The binder covers a largely hydrophobic helical face and an adjoining loop near the N terminus of the target sequence, which comes from a Bacteroidota acyltransferase. It is a 63-residue minibinder that meets this surface with its second and third helices and the loop between them. All structures and binding effects described here are computed, not measured in a laboratory.

Target sequence: MSKLLIYIPFFWNYLLIKLCNGKFNSFPKISGFIFVSGRKGTLEFGERVVINSSKWANPVGLASQTRFRILQGASIKIGNNVGISSSIFVAHNSIVIEDNVNIGGGCQLLDNDFHSLDPILRLSEQDQAHIASSPIHIKNNAFIGTQCIILKGVTIGCESIVAAGSIVTKSIPDREVWGGNPARFIRRIRKEI

Starting binder: SEREKLILEIAKKLFIKIFGPNYSQAKLELFQKIFLDFIKDTETNPYYASYADEIFNFYKALA

Structure prediction before any mutation:
């Protein structure tokens, strides 16, 4: 494989992040091309962030591009030692990912409804002004399995695990495993010592 | 510095190859600043520092 195909994404991703007011001390390790939109929002990366956006490097899960879409006044903040595979982040309010979180491929973190839930408002010109949103917060050391959907207002507790293929509609306490559609408690995570 | 001058010249050549010779000076200067920051960041980034010379030489040759 030509080094052309390896090195071109490095600067392109850097340029996109900088043009969208992205902030970092050390640029994340990014495989493949990402998409970033939302020049009036904020995007922050901590140290030692790894983003796998390459279909060649992730043969499991969906071959989708990692995308950060940040609406005006919204934010996405990613902590230290975070691993993200081919996943979609849409922020109308805020998405916070704390340190040492791993997010599997094909995930969607959606802090909003995209439309008003009132059918009259939804069909009017005021639809966008009445979209409900609520912060998503993934606390430290949590692990999100592949192909999960995390909905608005959800907090995933420290060290908790979301099983692959889950739709999370309610917050998950610390040190628990949840799964399914909608995600339900499966078991508590015990320290073995 | 002399190294920074070289980096900015590489960025100018790349910019013209991508966007053509009829360009906004303001857009060129923004691209040059971002490219300079990119090169410096690769030199100190724990994931890229061992490849920093290879990355620089790649873009130098591409320009």
């Amino acid at each position: 494989m030509s080094k052309l195909l390896i090195y071109i994404p490095f600067f392109w991703n850097y340029l996109l992040i900088k043009l969208c007011n992205g902030k970092f001390n050390s640029f994340p390790k990014i495989s493949g091309f990402i998409f970033v939109s939302g020049r009036k929002g904020t995007l922050e990366f901590g140290e030692r962030v790894v983003i796998n956006s390459s279909k060649w490097a992730n043969p499991v899960g969906l071959a989708s591009q990692t995308r950060f879409r940040i609406l005006q006044g919204a934010s996405i903040k990613i902590g230290n030692n975070v691993g993200i595979s081919s996943s979609i982040f849409v922020a109308h309010n805020s998405i916070v990912i704390e340190d040492n979180v791993n997010i599997g491929g094909g995930c969607q973190l959606l802090d909003n409804d995209f439309h008003s839930l009132d059918p009259i408002l939804r069909l009017s010109e005021q639809d966008q002004a009445h979209i409900a949103s609520s912060p998503i917060h993934i606390k430290n050391n949590a692990f999100i399995g592949t192909q999960c959907i995390i909905l608005k207002g959800v907090t995933i507790g420290c060290e908790s695990i979301v099983a692959a293929g889950s739709i999370v509609t309610k917050s998950i306490p610390d040190r628990e495993v949840w799964g399914g559609n909608p995600a339900r408690f499966i078991r508590r995570i015990r320290k073995e010592i | 510095s002399e190294r920074e001058k070289l980096i900015l010249e590489i960025a100018k050549k790349l910019f013209i190859k991508i966007f053509g010779p009829n360009y906004s000076q303001a857009k060129l200067e923004l691209f040059q600043k971002i490219f300079l920051d990119f090169i410096k960041d690769t030199e100190t980034n724990p994931y890229y520092a061992s490849y920093a010379d290879e990355i620089f030489n790649f873009y130098k040759a591409l320009a």

## Trial 1: D37E

Binder D37, in helix 2, only grazes target Y14. The predicted verdict on D37E is inconsequential, and the swap is not kept. The longer glutamate packs and hydrogen-bonds with target Y14 and forms a salt bridge with K18, yet these added contacts bring no evident gain.

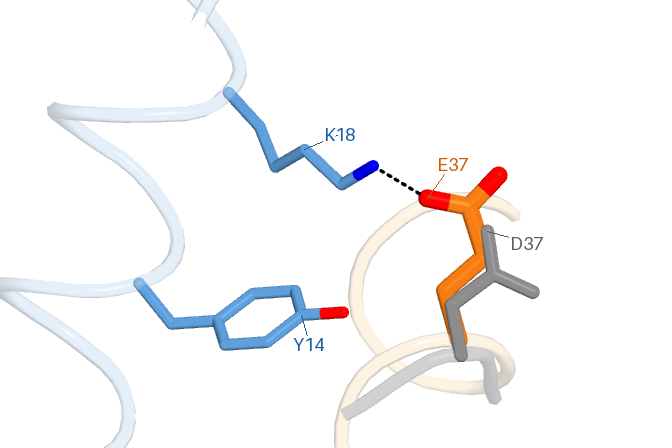
D37E beside target Y14 and K18, with the old side chain gray, the new one orange and target residues blue. Here and below, any dashes link polar atoms that lie close in one sampled model; the discussion ignores those that don't recur across predictions.

## Trial 2: I34L and E54Q

Binder I34, in helix 2, lies against target F11, Y14, L15, K18 and L19, while binder E54, in helix 3, engages target K3 and Y7. The double variant is predicted to bind about as well and is set aside. Leucine loses target Y14 and L19, and glutamine keeps the Y7 hydrogen bond but loses the K3 salt bridge. Together, these losses appear tolerable.

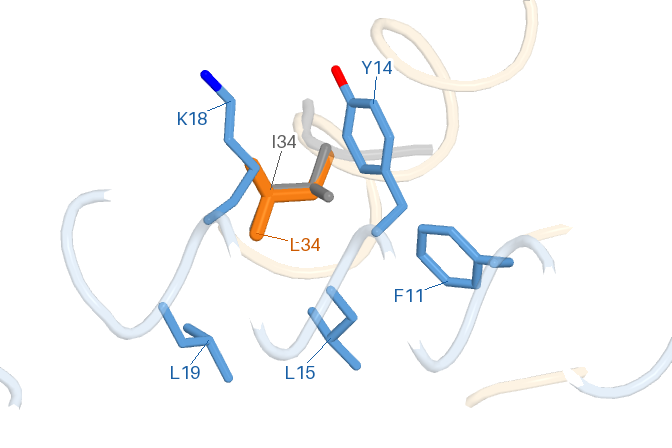
I34L with target F11, Y14, L15, K18 and L19.

## Trial 3: Y59M

Binder Y59, in helix 3, rests on target F11 and hydrogen-bonds to the backbone of Y7 and F11. Given Y59M, predicted binding drops, so tyrosine stays. Methionine still touches target F11 but has no hydroxyl for the backbone bonds, which may explain the decline.

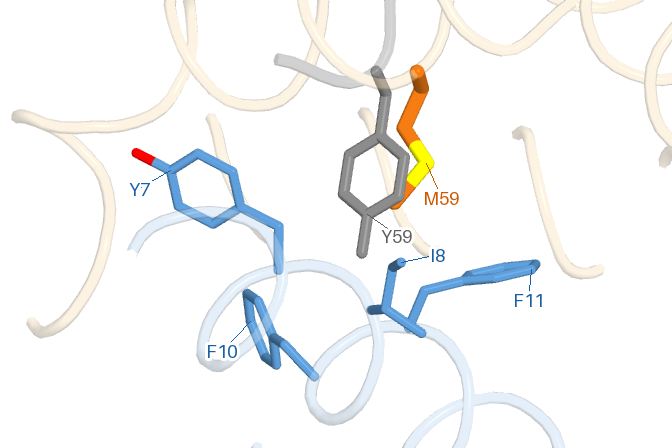
Y59M with target Y7, I8, F10 and F11.

## Trial 4: F31S

Binder F31, in helix 2, sits against target F11. F31S is modelled as a large impairment and is discarded. Serine makes no lasting target contact, probably being too small and polar to cover this hydrophobic patch.

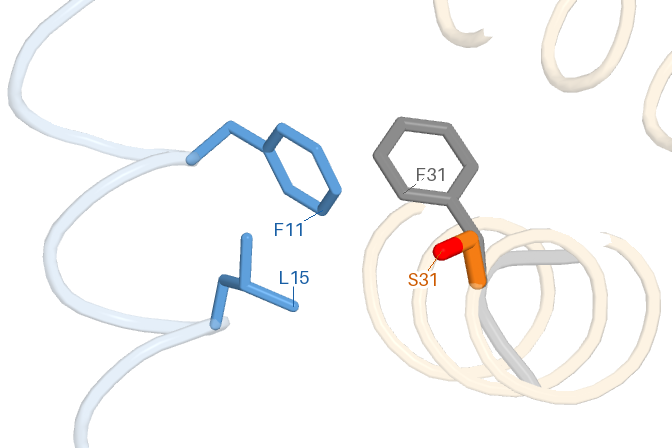
F31S with target F11 and L15.

## Trial 5: F38V and Y48L

Binder F38, in helix 2, meets target F10, F11 and Y14. Binder Y48, in the loop, touches target F10 and K29 and hydrogen-bonds to the backbone of P28 and I30. With both swaps, the computed interaction suffers severely, and neither is kept. The variant cannot be placed reliably on the target. Losing the aromatic rings is a plausible cause, but the two effects cannot be separated.

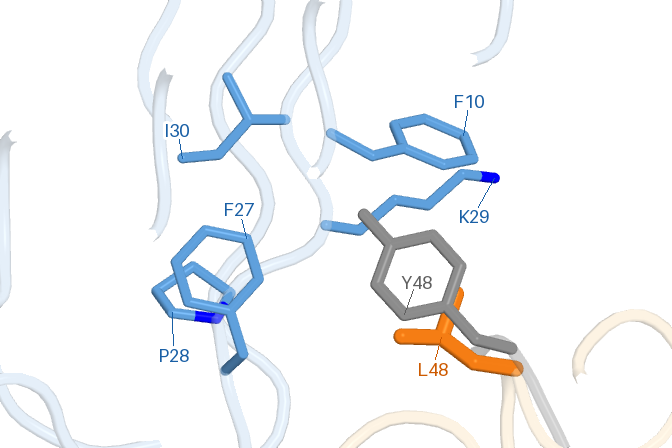
Y48L, laid onto the earlier design's pose, with target F10, F27, P28, K29 and I30.

## Trial 6: E54D

Binder E54 forms a salt bridge with target K3 and a hydrogen bond with Y7. Once E54D is introduced, the predicted interaction is essentially unaltered, and glutamate stays. The shorter aspartate still touches target Y7 but makes neither bond, suggesting that these bonds contribute little.

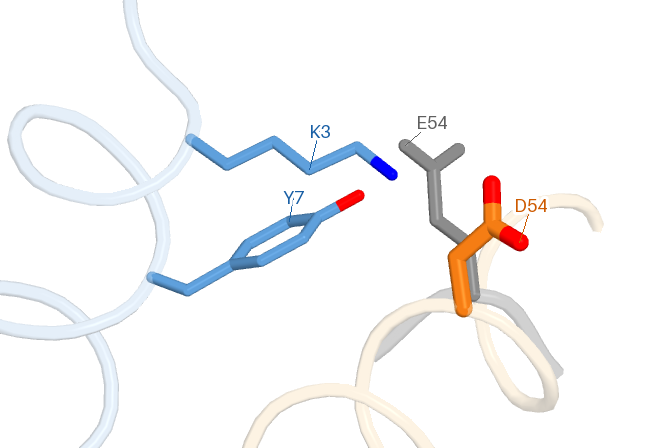
E54D with target K3 and Y7.

## Trial 7: F38K and Y48R

Binder F38 covers target F10, F11 and Y14, and binder Y48 links target F10 to the stretch around K29. The computed verdict on this pair is strongly detrimental, and it is dropped. No dependable binding arrangement emerges. Flexible, charged side chains probably suit this aromatic surface poorly, though neither swap can be blamed alone.

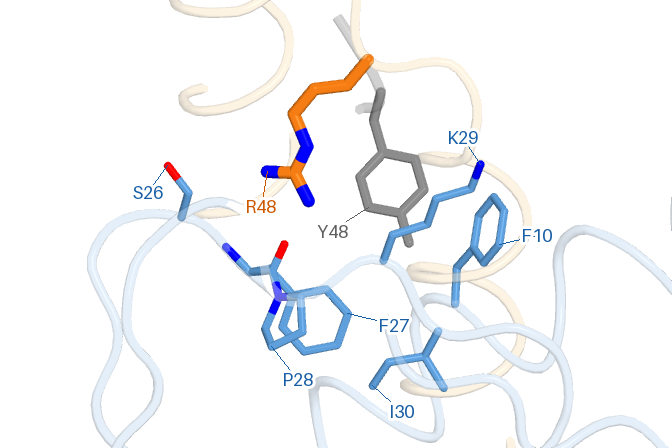
Y48R, laid onto the earlier design's pose, with target F10 and S26 through I30.

## Trial 8: L62R

Binder L62, in helix 3, has no consistent contact with the target. The L62R variant is expected to bind worse and is not retained. Arginine merely brushes target L4, so the contacts do not explain the loss.

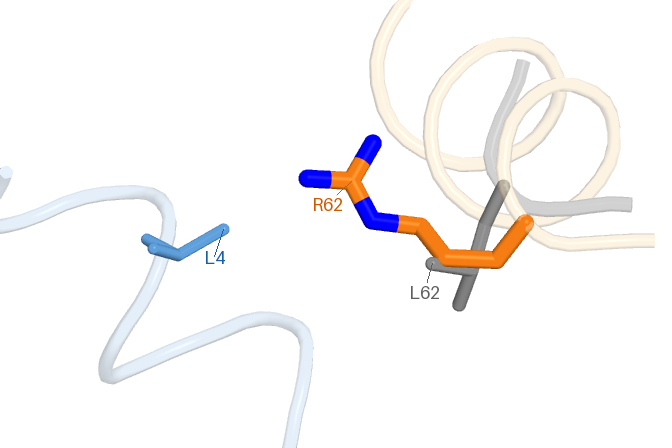
L62R with target L4.

## Trial 9: P46A

Binder P46, in the loop, lightly touches target S26. With P46A, modelled binding stays about level, and proline remains. Alanine makes no stable target contact, which suggests that the original touch matters little.

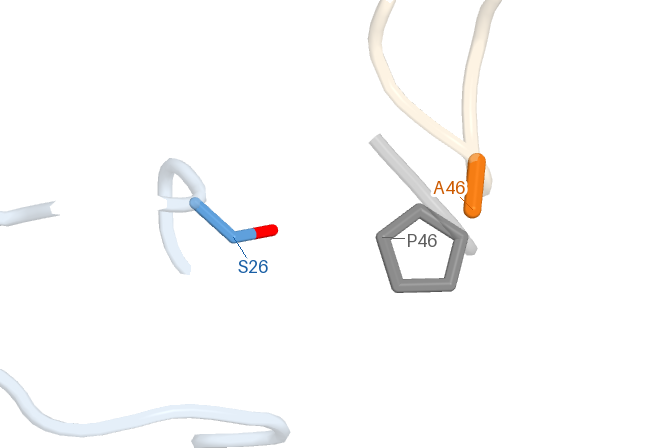
P46A with target S26.

## Trial 10: N45D

Binder N45, in the loop, hydrogen-bonds to the backbone of target F27. N45D is a predicted improvement, and this variant replaces the start as the best design so far. Aspartate bonds to target S26 instead, and its carboxylate may be a better partner for this polar spot. Contacts also shift elsewhere, with binder L30 reaching target L19 and binder I34 leaving target F11, so the new bond may not be the whole reason.

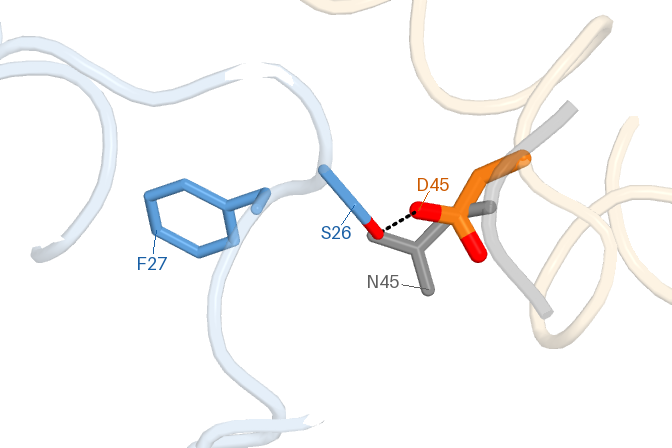
N45D with target S26 and F27.

## Trial 11: D37F

Binder D37 now skims target Y14 and K18. The predicted interaction suffers greatly with D37F, and aspartate stays. Phenylalanine scarcely reaches target Y14 and loses K18. Since glutamate is tolerated here, the position may prefer an acidic group near that lysine to a poorly buried ring.

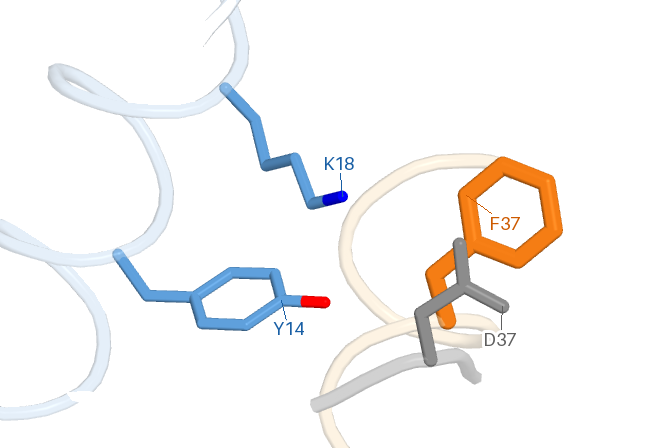
D37F with target Y14 and K18.

## Trial 12: I34M

Binder I34 now nestles among target Y14, L15, K18 and L19. Once I34M is introduced, the modelled interaction weakens sharply, and the swap is rejected. Methionine retains only target L15 and L19, and binder L30 loses target L19. Given the tolerance for leucine in trial 2, a branched side chain probably fills this site better than a long, flexible one.

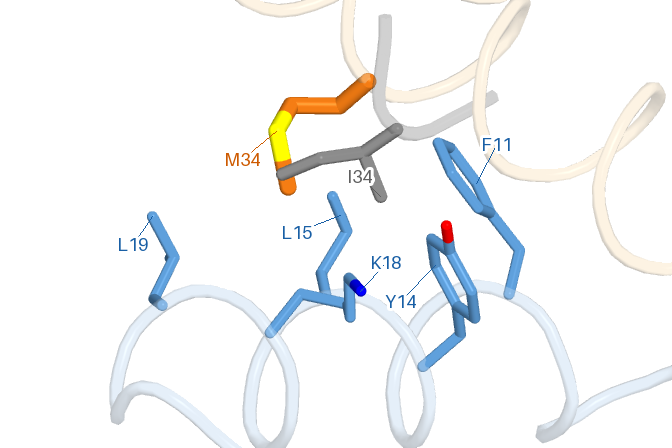
I34M with target F11, Y14, L15, K18 and L19.

## Trial 13: I55A

Binder I55, in helix 3, presses against target Y7 and F10. The predicted verdict on I55A is beneficial, and it joins N45D in the best design so far. Alanine touches only target Y7, while binder Y48 gains a hydrogen bond to the backbone of target F27. The smaller side chain may let the neighboring loop settle more comfortably.

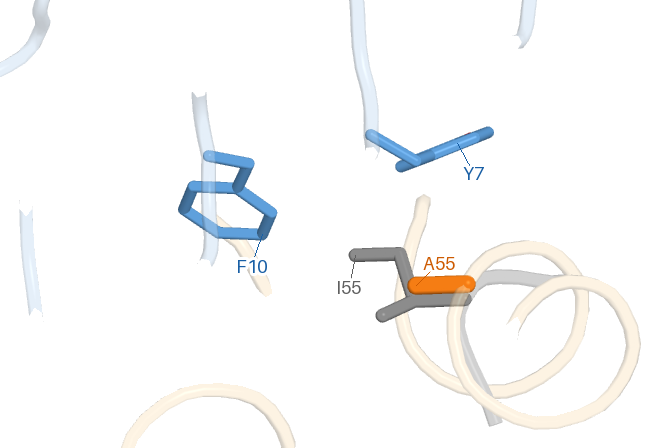
I55A with target Y7 and F10.

## Trial 14: Y47N and Y51L

Binder Y47, in the loop, leans on target K29, and binder Y51, in helix 3, grazes target Y7. This variant is predicted to bind better, and both swaps are carried forward. Asparagine hydrogen-bonds to target S26, against which binder D45 now also packs, while leucine remains marginal to target Y7. Closer engagement of the serine may help, but neither swap is tested alone.

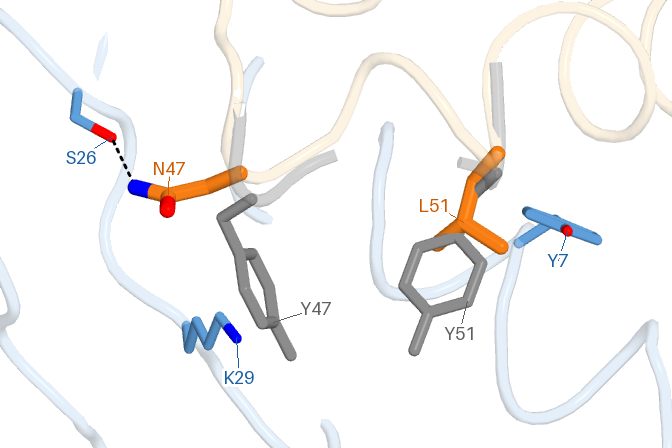
Y47N and Y51L with target Y7, S26 and K29.

## Trial 15: F58Y

Binder F58, in helix 3, fits among target K3, L4, Y7 and I8. Given F58Y, computed binding drops steeply, so phenylalanine stays. Tyrosine loses target K3 but keeps the rest. This modest change hardly explains so large a loss, although a hydroxyl may be costly in a mostly nonpolar site.

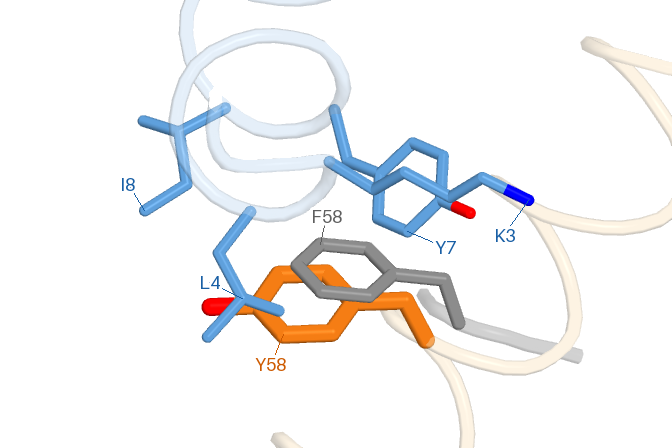
F58Y with target K3, L4, Y7 and I8.

## Trial 16: F31G

Binder F31 now contacts both target F11 and L15. F31G is a severe predicted impairment and is not kept. Glycine holds neither contact. It may also destabilize the helix, but the similar result with serine points to the missing ring.

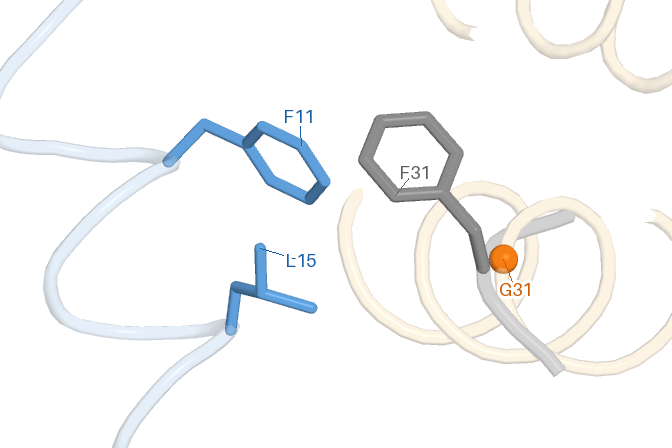
F31G with target F11 and L15.

## Trial 17: F38Y

Binder F38 still lies among target F10, F11 and Y14. With F38Y, the modelled interaction suffers heavily, and phenylalanine remains. Tyrosine keeps target F11 and Y14 but loses F10, suggesting that this aromatic cluster accommodates an added hydroxyl poorly.

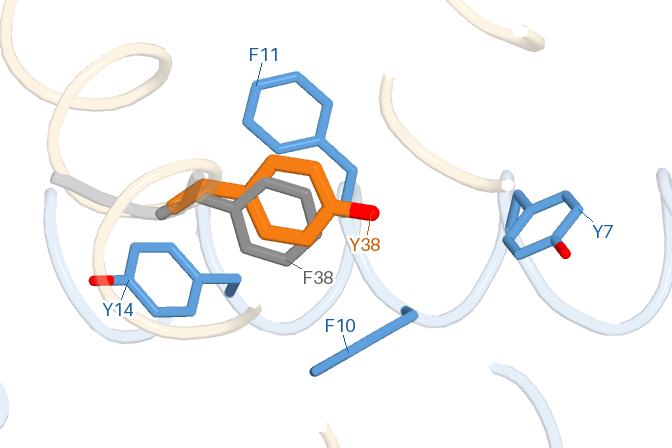
F38Y with target Y7, F10, F11 and Y14.

## The final design

The best design overall carries N45D, Y47N, Y51L and I55A. It is predicted to bind far better than the start, with a confidently modelled interface.

Final binder: SEREKLILEIAKKLFIKIFGPNYSQAKLELFQKIFLDFIKDTETDPNYASLADEAFNFYKALA

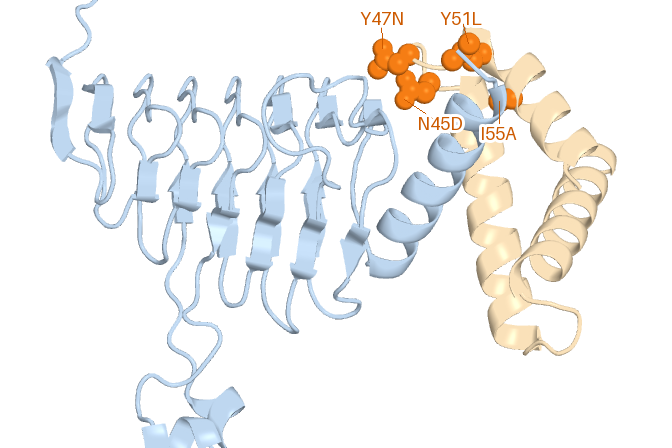
The final complex, with the target pale blue, the binder pale orange and side chains that differ from the start as orange spheres.

## What this target wants

The predictions favor a hydrophobic core along the target helix: binder F31 against target F11 and L15, binder F38 among target F10, F11 and Y14, and binder F58 beside target L4, Y7 and I8. A branched aliphatic residue at binder position 34 and a hydrogen-bonding tyrosine at 59 complete it. Around that core, they favor a small side chain at binder position 55 and short polar partners for target S26, namely aspartate at 45 and asparagine at 47, the latter tested only with leucine at 51. Salt bridges to target K3 and K18 appear to add little.

In the binder, the predictions argue against removing the ring at 31, adding a hydroxyl at 38 or 58, and replacing the rings at 38 and 48 together. They also disfavor methionine at 34 or 59, arginine at 62, and phenylalanine in place of the acidic residue at 37.